# Nineteen Trials on a Minibinder for a DUF86 Domain-Containing Protein

The target is a DUF86 domain-containing protein from Alphaproteobacteria, and the sequence shown may be one domain of it.

Target sequence: MLDAIDRIGLYTDGMSLEVFQADAKTIDAVERCLQRLTEAAIRLGDDGPRYLPNQPWADIRGMGNWLRHAYDRIDTAILWNTIEEQLPRLRADLERIAQ

Starting binder sequence: SPPPTERDREAIRELRRALRDGKVALEEGKRTGRTIEVSERKTRRVSEIGDRYAIDGRLHPAVFREAANVHLQMFILAMDAQ

The predicted pose of the binder on its target:
């Protein structure tokens, strides 16, 4: 899970929302990394909720199903909020238990 | 791809309604400390909508996109509720 979040940070480093929304390659790469994040969350099984019970694991796992089958572009402002505002908080919790 | 049918548009409306109801439910869960239980219920409702409107296990791409957008927004809200 950490690797996927770190790759998203690398791909979007120094960008604004407007630059991100115009960069189709970066958006595609971010969506692929989010899919990998959800696959890793599924592989964690009950260990995720056991060690991080306050994280929304059902929502995290559910994202992968819809990302895999979406042919049209996801709302890029929603995607941006996820990667800029939410993933760093998730990363911090994951780093604590990965030690 | 073909344009969405009225059935596909109804699925999108149901997904949007689920998002609105999920926002309200998360505010209640925040006050009661039940945000994880609410998140599980929200996720199940979106999946049930997808299953109800799927034809041969398939949904229109616009319905998939709306479901993905709803999931991401619910994830954001659940993270903010912590």

Every structure and every effect on binding described here was computed by a prediction model; none was measured in a laboratory.

## Trial 1: Leu72Asn

The first swap replaced Leu72, in the binder's helix 3, with asparagine. The starting design, which was the first incumbent, had no reliably predicted placement on the target, so nothing could be said about what Leu72 touched.

The swap was predicted to be harmful, and Leu72 stayed. Asn72 had no dependable contacts either. Asparagine is polar where leucine is greasy, so a lost nonpolar surface is a possible reason.

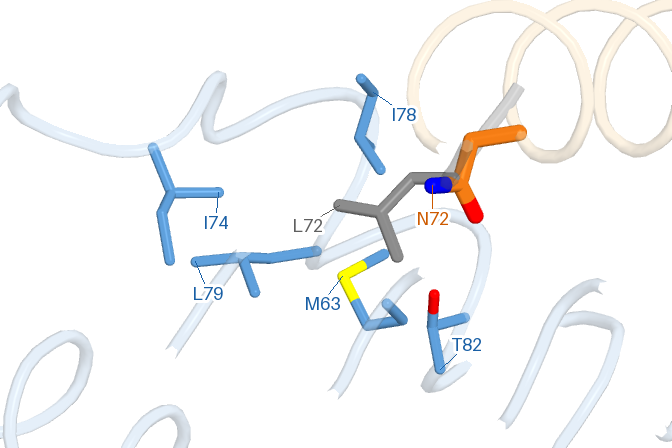
Close-up of Leu72Asn, with the old side chain in gray, the new one in orange and target residues, including Met63, Ile78 and Thr82, in blue. Each close-up shows one of several predicted models, with close polar atoms joined by dashes; the discussion ignores those that don't recur across predictions.

## Trial 2: Ile76Ala

Next, Ile76 in helix 3 became alanine, which trims a bulky nonpolar side chain to a single methyl group. The contacts of Ile76 were still unknown, because the incumbent lacked a trustworthy pose.

This swap was predicted to be harmless: computed binding stayed about level, and the incumbent was kept. Ala76 gained no readable contacts, so the model offered no structural explanation.

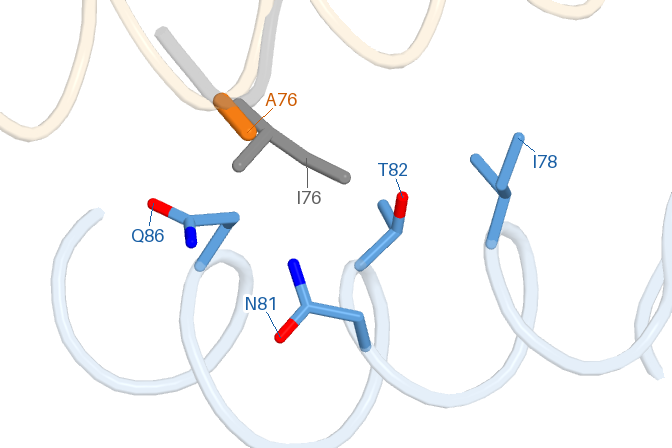
Close-up of Ile76Ala beside the target's Ile78, Asn81, Thr82 and Gln86.

## Trial 3: Arg65Glu and Asp80Ile

Two swaps in helix 3 were made together. Arg65Glu reversed a charge from positive to negative, and Asp80Ile exchanged a negative side chain for a nonpolar one. Neither original residue had contacts that could be assigned.

Computed binding went down, so both swaps were dropped. The new residues could not be placed against the target with confidence. Altered charge may have been the cause, but the pair does not show which swap mattered.

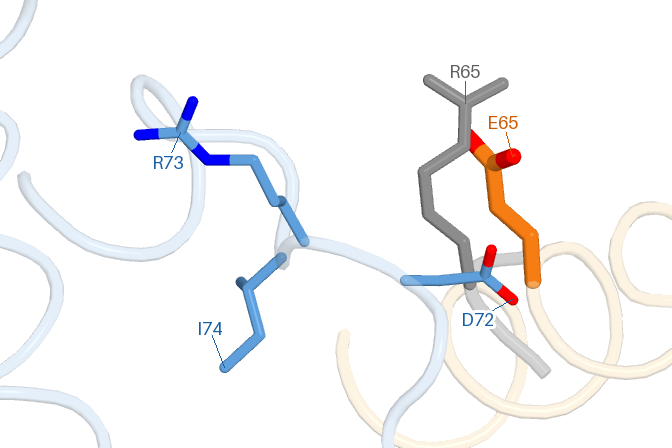
Close-up of Arg65Glu near the target's Asp72, Arg73 and Ile74.

## Trial 4: Ser39Ile

The fourth trial moved to helix 2, where Ser39 became isoleucine. A small polar side chain gave way to a larger nonpolar one. What Ser39 did at the interface was not yet visible.

The variant was expected to bind about as well as the incumbent, which was retained. Ile39 showed no reliable contacts, and nothing in the model accounted for the lack of change.

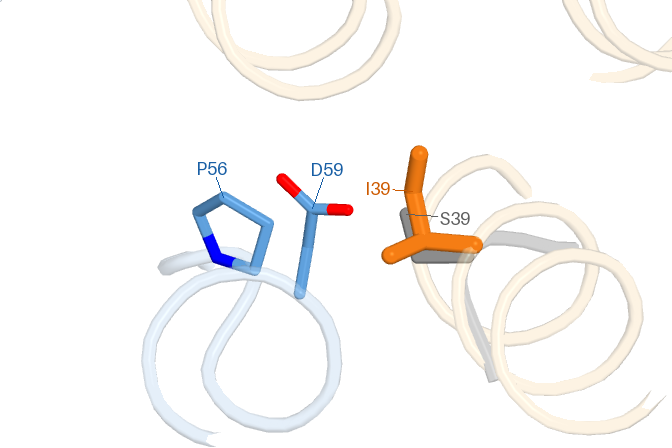
Close-up of Ser39Ile with the target's Pro56 and Asp59.

## Trial 5: Asp80Thr

Asp80, near the end of helix 3, was now changed alone, to threonine. This kept a polar side chain but removed the negative charge. The incumbent still gave no dependable view of the residue's partners.

The variant was expected to be a weaker binder, and Asp80 was kept. Thr80 had no readable contacts. Both replacements tried here, isoleucine and threonine, lacked the negative charge, which may therefore be useful.

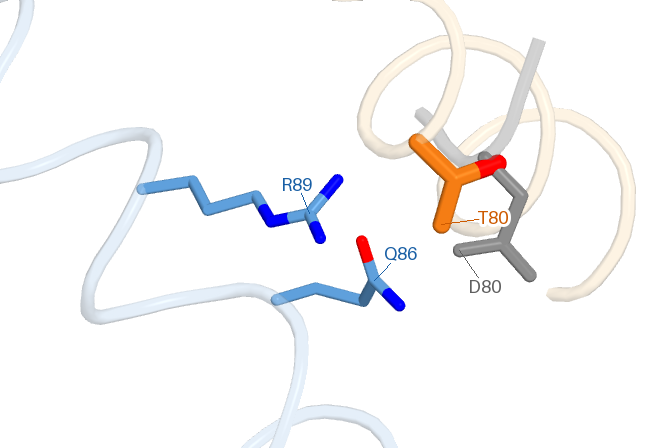
Close-up of Asp80Thr alongside the target's Gln86 and Arg89.

## Trial 6: Val46Ile

In helix 2, Val46 was replaced by isoleucine, a slightly larger side chain of the same nonpolar kind. No contact could be assigned to Val46 beforehand.

The swap was predicted to be harmless, with no meaningful shift, and the incumbent stood. Ile46 had no confident contacts. The close likeness of the two side chains may explain the small effect.

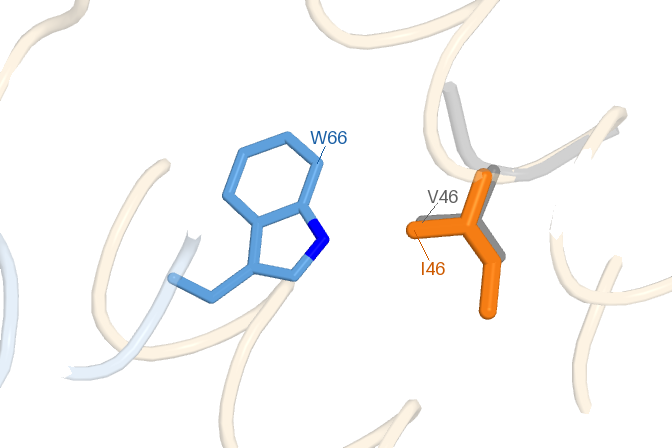
Close-up of Val46Ile and the target's Trp66.

## Trial 7: Ala67Ser

Ala67, in helix 3, became serine. The two are similar in size, but serine carries a hydroxyl group. The role of Ala67 at the interface was still unresolved.

Computed binding fell, and alanine was kept. Ser67 could not be placed reliably. The added polarity is a possible reason, though no contact was available to support it.

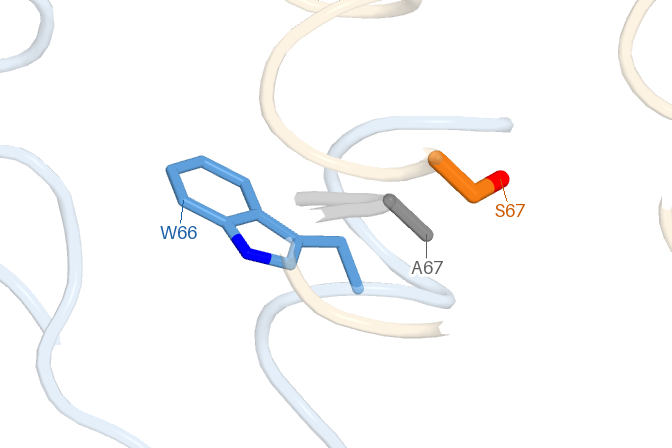
Close-up of Ala67Ser next to the target's Trp66.

## Trial 8: Ser39His and Thr43Lys

Two helix 2 residues were changed at once: Ser39 to histidine and Thr43 to lysine. Both replacements are larger, and lysine adds a positive charge. The incumbent gave no firm contacts for either original residue.

Together the swaps were predicted to be harmful, and neither was carried forward. His39 and Lys43 had no dependable contacts. Added bulk could have been a problem, but the trial cannot separate the two.

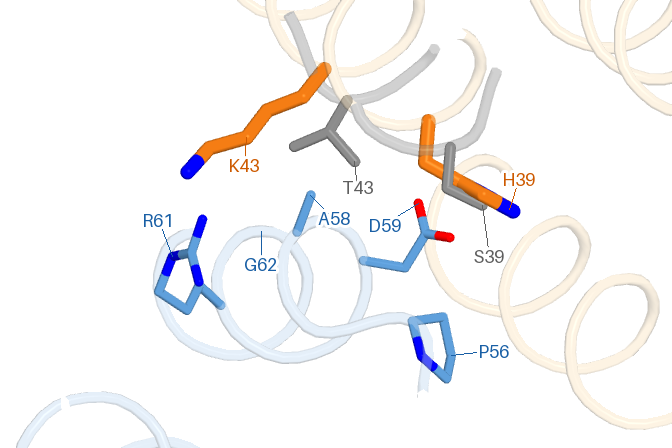
Close-up of Ser39His and Thr43Lys near the target's Pro56, Ala58, Asp59 and Gly62.

## Trial 9: Ile76Gly

Position 76 came up again, this time with isoleucine replaced by glycine, which has no side chain beyond a hydrogen. The contacts of Ile76 were still unknown.

Computed binding went up, and Ile76Gly entered the incumbent. The model now placed the binder on the target with enough confidence to read contacts. Gly76 itself only grazed the target's Gln86, which does not explain the gain. Nor does reduced bulk alone, since alanine had made no difference here.

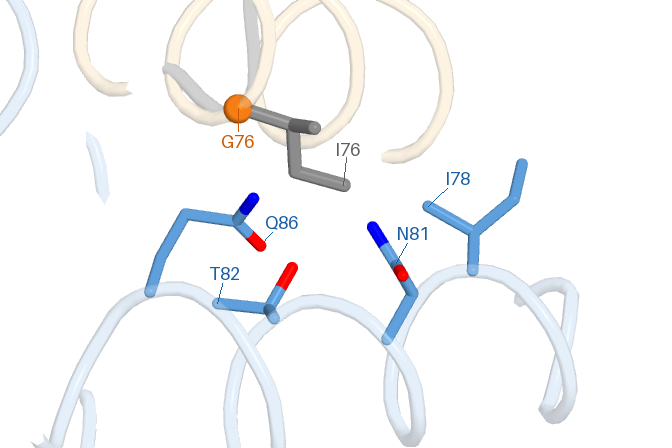
Close-up of Ile76Gly with the target's Ile78, Asn81, Thr82 and Gln86.

## Trial 10: Thr43Lys and Leu72Glu

With contacts now visible, two swaps were tried together. Thr43 rested against the target's Ala58 and hydrogen bonded to its Asp59. Leu72 sat against the target's Met63 and Ile78. They became lysine and glutamate.

The pair was predicted to be very harmful, and the incumbent did not change. Neither new residue had a reliable position at the interface. A charged glutamate facing nonpolar Met63 and Ile78 may have contributed, but the blame cannot be divided.

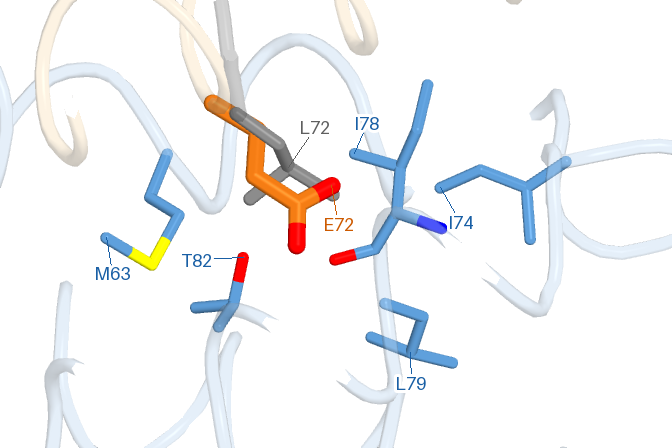
Close-up of Leu72Glu, laid onto the earlier design's pose, with the target's Met63, Ile74, Ile78 and Thr82.

## Trial 11: Ala68Phe and Met79Phe

Two helix 3 residues both became phenylalanine. Ala68 lay against the target's Trp66 and Ile74. Met79 nestled among the target's Gln55, Pro56, Gln86, Arg89 and Leu90, and its backbone hydrogen bonded to Arg89.

The double variant was expected to be a much weaker binder, so both original residues stayed. The confident interface was lost. Too much aromatic bulk is a plausible cause, although the trial does not say at which position.

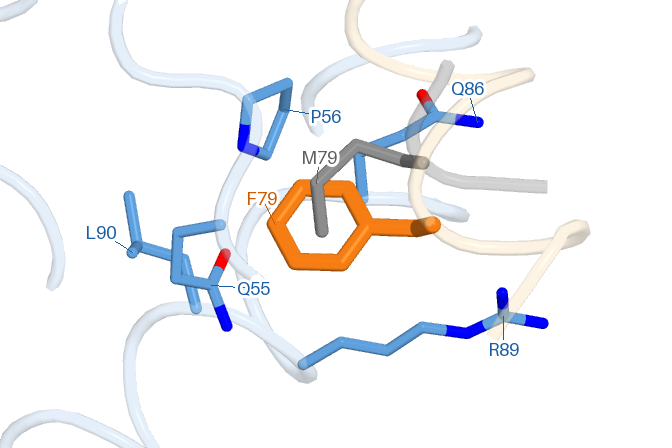
Close-up of Met79Phe among the target's Gln55, Pro56, Gln86, Arg89 and Leu90.

## Trial 12: Leu72Asn

The swap from the first trial was repeated in the new incumbent. This time the role of Leu72 was clear: it made nonpolar contact with the target's Met63 and Ile78.

Computed binding went down sharply, and leucine was kept. Asn72 had no trustworthy contacts. A polar side chain is probably a poor partner for Met63 and Ile78, which agrees with the earlier result for the same swap.

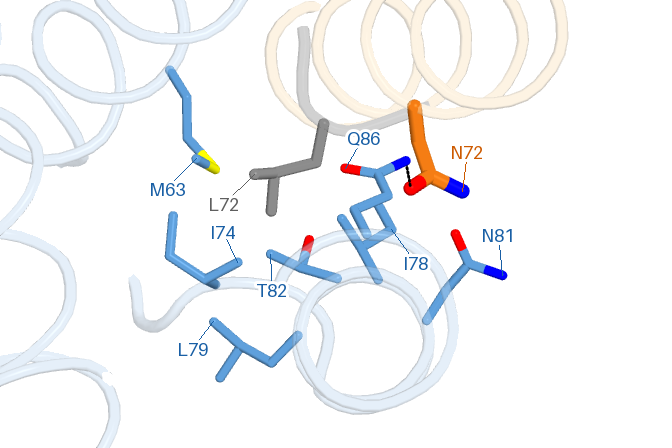
Close-up of Leu72Asn with the target's Met63, Ile78, Thr82 and Gln86.

## Trial 13: Arg65Ser and Ala68Pro

Arg65 made only light contact with the target's Arg73 and Ile74, while Ala68 rested on Trp66 and Ile74. Both binder residues lie in helix 3. Arg65 became serine and Ala68 became proline.

The combination was predicted to be harmful and was set aside. Neither new residue could be placed confidently. Proline fits poorly inside a helix, which may have played a part, but the loss of Arg65 cannot be ruled out.

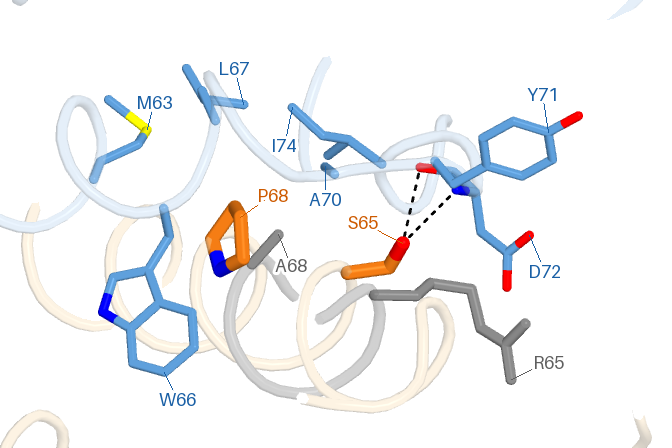
Close-up of Ala68Pro and Arg65Ser near the target's Trp66, Asp72 and Ile74.

## Trial 14: His71Pro and Met74Gln

His71 was a busy helix 3 residue. Its side chain hydrogen bonded to the backbone of the target's Asp59 and Met63, and it also lay against Asp59, Gly62, Met63 and Trp66. Met74 touched Asp59 only lightly. They were replaced by proline and glutamine.

The pair was expected to bind far more weakly, and both swaps were rejected. No dependable contacts remained for either residue. Proline within the helix is again a reasonable suspect, though Met74Gln was not tested apart from it.

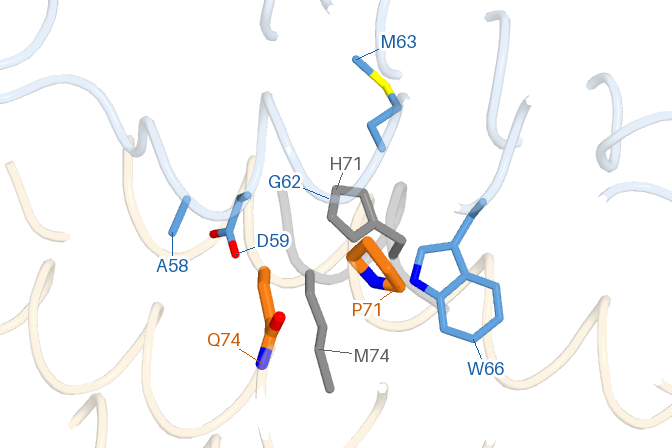
Close-up of His71Pro and Met74Gln beside the target's Asp59, Gly62, Met63 and Trp66.

## Trial 15: His71Gln

His71 was changed again, now alone and to glutamine, which is polar but not aromatic. The incumbent's histidine still made the hydrogen bonds and close contacts described in the previous trial.

The swap was predicted to be helpful, and Gln71 joined the incumbent. It hydrogen bonded to the target's Asp59 and lay against Gly62, Met63 and Trp66. Elsewhere, the binder's Leu59 gained contact with Trp66, Phe64 with the target's Tyr71, and Leu72 with Thr82. Glutamine may suit this site because it can both hydrogen bond and pack.

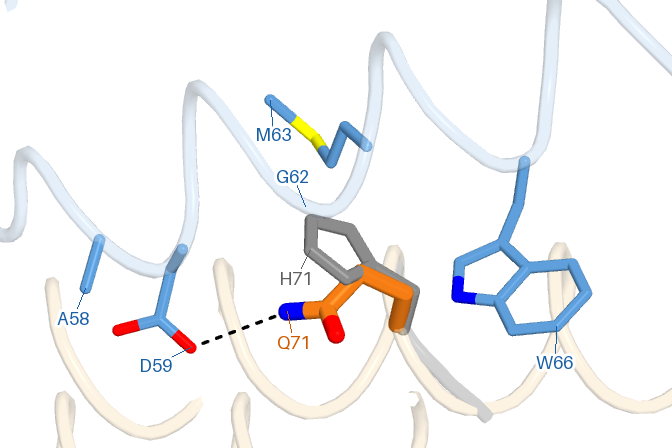
Close-up of His71Gln with the target's Asp59, Gly62, Met63 and Trp66.

## Trial 16: Thr43Val

Thr43, in helix 2, became valine. The two are similar in size, but valine has no hydroxyl group. Thr43 had been touching the target's Ala58 and hydrogen bonding to Asp59.

Computed binding rose, and Val43 was carried forward. It rested on both Ala58 and Asp59. The gain came despite losses: the hydrogen bond from Thr43, the one from Gln71 to Asp59, and contact between the binder's Pro61 and the target's Tyr71. Valine's nonpolar match with Ala58 may have helped, but the contacts do not fully explain the result.

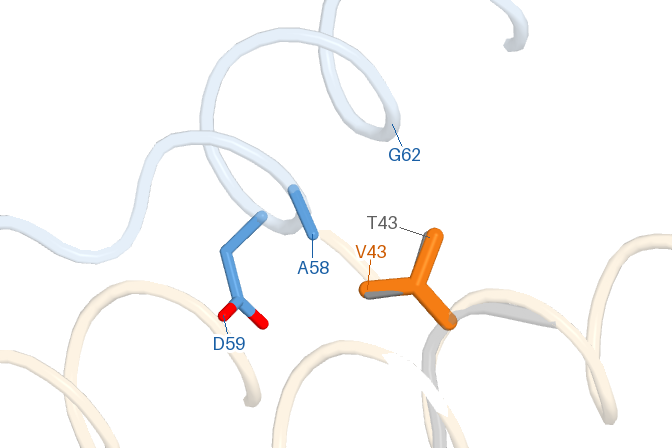
Close-up of Thr43Val against the target's Ala58, Asp59 and Gly62.

## Trial 17: Ser39Ala

Ser39, one helical turn before Val43, hydrogen bonded to the target's Asp59. Changing it to alanine kept the side chain small but removed its hydroxyl group.

The variant was expected to be a weaker binder, and serine stayed. Ala39 merely brushed Ala58 and Asp59. Gln71 regained its hydrogen bond to Asp59, yet this did not rescue the prediction. The lost hydrogen bond from Ser39 is the likeliest reason.

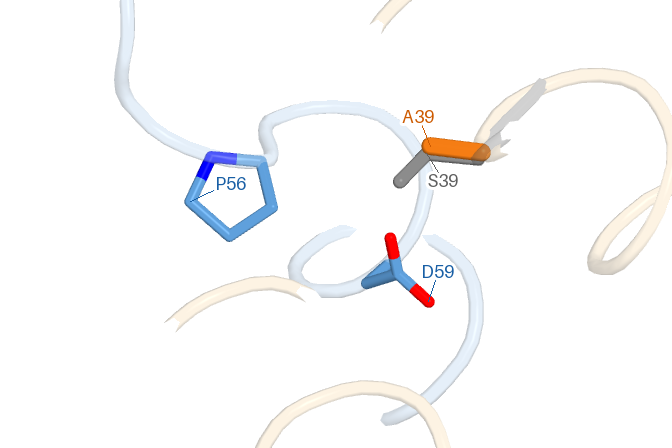
Close-up of Ser39Ala with the target's Pro56 and Asp59.

## Trial 18: Ala67Tyr

Ala67, in helix 3, lay against the target's Trp66. It was replaced by tyrosine, a far larger aromatic side chain.

Computed binding dropped by a wide margin, and alanine was retained. Tyr67 had no reliable placement, and the confident interface disappeared. There was probably too little room beside Trp66 for so large a side chain.

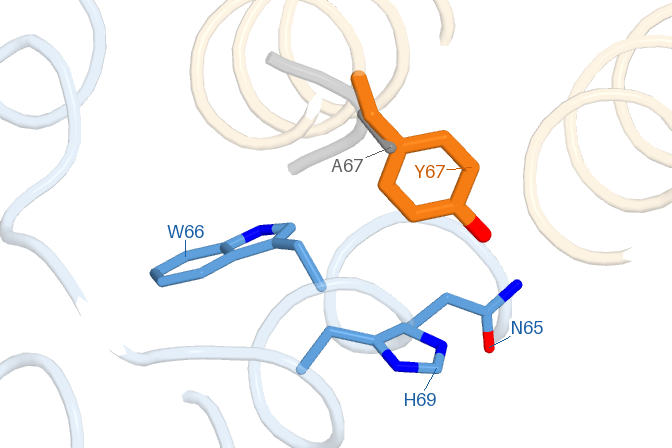
Close-up of Ala67Tyr near the target's Asn65, Trp66 and His69.

## Trial 19: Phe64Pro and Gly76Ala

Two helix 3 swaps were made together. Phe64, near the start of the helix, touched the target's Trp66 and His69, and it became proline. Gly76, which barely met Gln86, became alanine.

The pair was predicted to be helpful, and both swaps were adopted. Pro64 kept its contact with Trp66 and His69 and added Ala70. Ala76 now rested on Gln86, while the binder's Phe75 lost contact with the target's Leu87. The extra contacts may account for the gain, but the trial does not show how much each swap contributed.

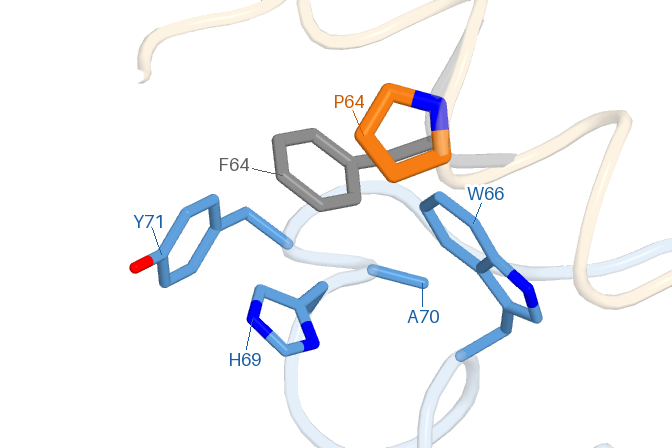
Close-up of Phe64Pro with the target's Trp66, His69, Ala70 and Tyr71.

## The final design

The last incumbent was the best design overall, with predicted binding far better than the starting design's. It carries Thr43Val, Phe64Pro, His71Gln and Ile76Ala, the last reached by way of glycine.

Final binder sequence: SPPPTERDREAIRELRRALRDGKVALEEGKRTGRTIEVSERKVRRVSEIGDRYAIDGRLHPAVPREAANVQLQMFALAMDAQ

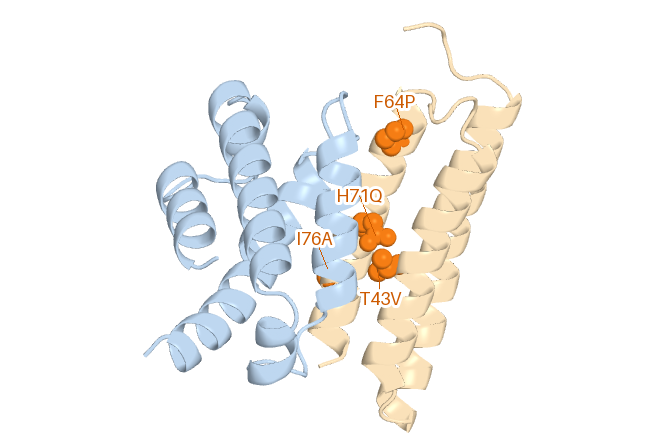
The whole final complex, with the target in pale blue, the binder in pale orange and the side chains that differ from the start shown as orange spheres.

## What this target wants from a binder

The predictions favor a helix 3 that offers mostly nonpolar side chains, supported by helix 2. Leu72 is the clearest case. It meets the target's Met63, Ile78 and Thr82, and asparagine was predicted to be harmful there both times it was tried alone. Phe75 reaches Pro56, Asp59, Ile60, Met63, Thr82 and Gln86, which suggests a central role, although no swap tested it.

Beside the target's Trp66, small is favored. Ala67 outperformed both serine and tyrosine in the predictions, so neither added polarity nor large bulk looks wise. Ala68 probably needs similar care, but its phenylalanine and proline variants each came with a second swap. Val46 also touches Trp66, and isoleucine seemed harmless there before the interface was clear.

Around the target's Asp59, the predictions favor a mixture. Ser39 supplies a hydrogen bond, and losing it to alanine was predicted to be harmful. Isoleucine had looked harmless at that position, but only before a confident pose existed. Lys42 forms a salt bridge with Asp59, though it was never varied. At position 43, nonpolar valine was favored over threonine, while lysine appeared only in harmful pairs. At position 71, glutamine was favored over histidine, and proline failed alongside another swap.

At the far end of helix 3, Asp80 forms a salt bridge with the target's Arg89. Threonine alone was predicted to be harmful, so a negative charge is worth keeping. Met79 lies against Pro56, Gln86, Arg89 and Leu90; phenylalanine there is doubtful, but was tested only in a pair.

Position 76 appears to favor a small residue, with some uncertainty: alanine first changed nothing, glycine helped, and alanine later succeeded together with Phe64Pro. Proline at position 64 carries the same doubt. Arg65 lies near the target's Asp72 and Arg73, and is best kept, since both replacements came in harmful pairs.

In short, the predictions favor nonpolar contact with Met63 and Ile78, small residues beside Trp66, a hydrogen bonding partner for Asp59 and a negative charge for Arg89. They advise against polar swaps at Leu72, bulky ones at Ala67 and proline in the middle of helix 3.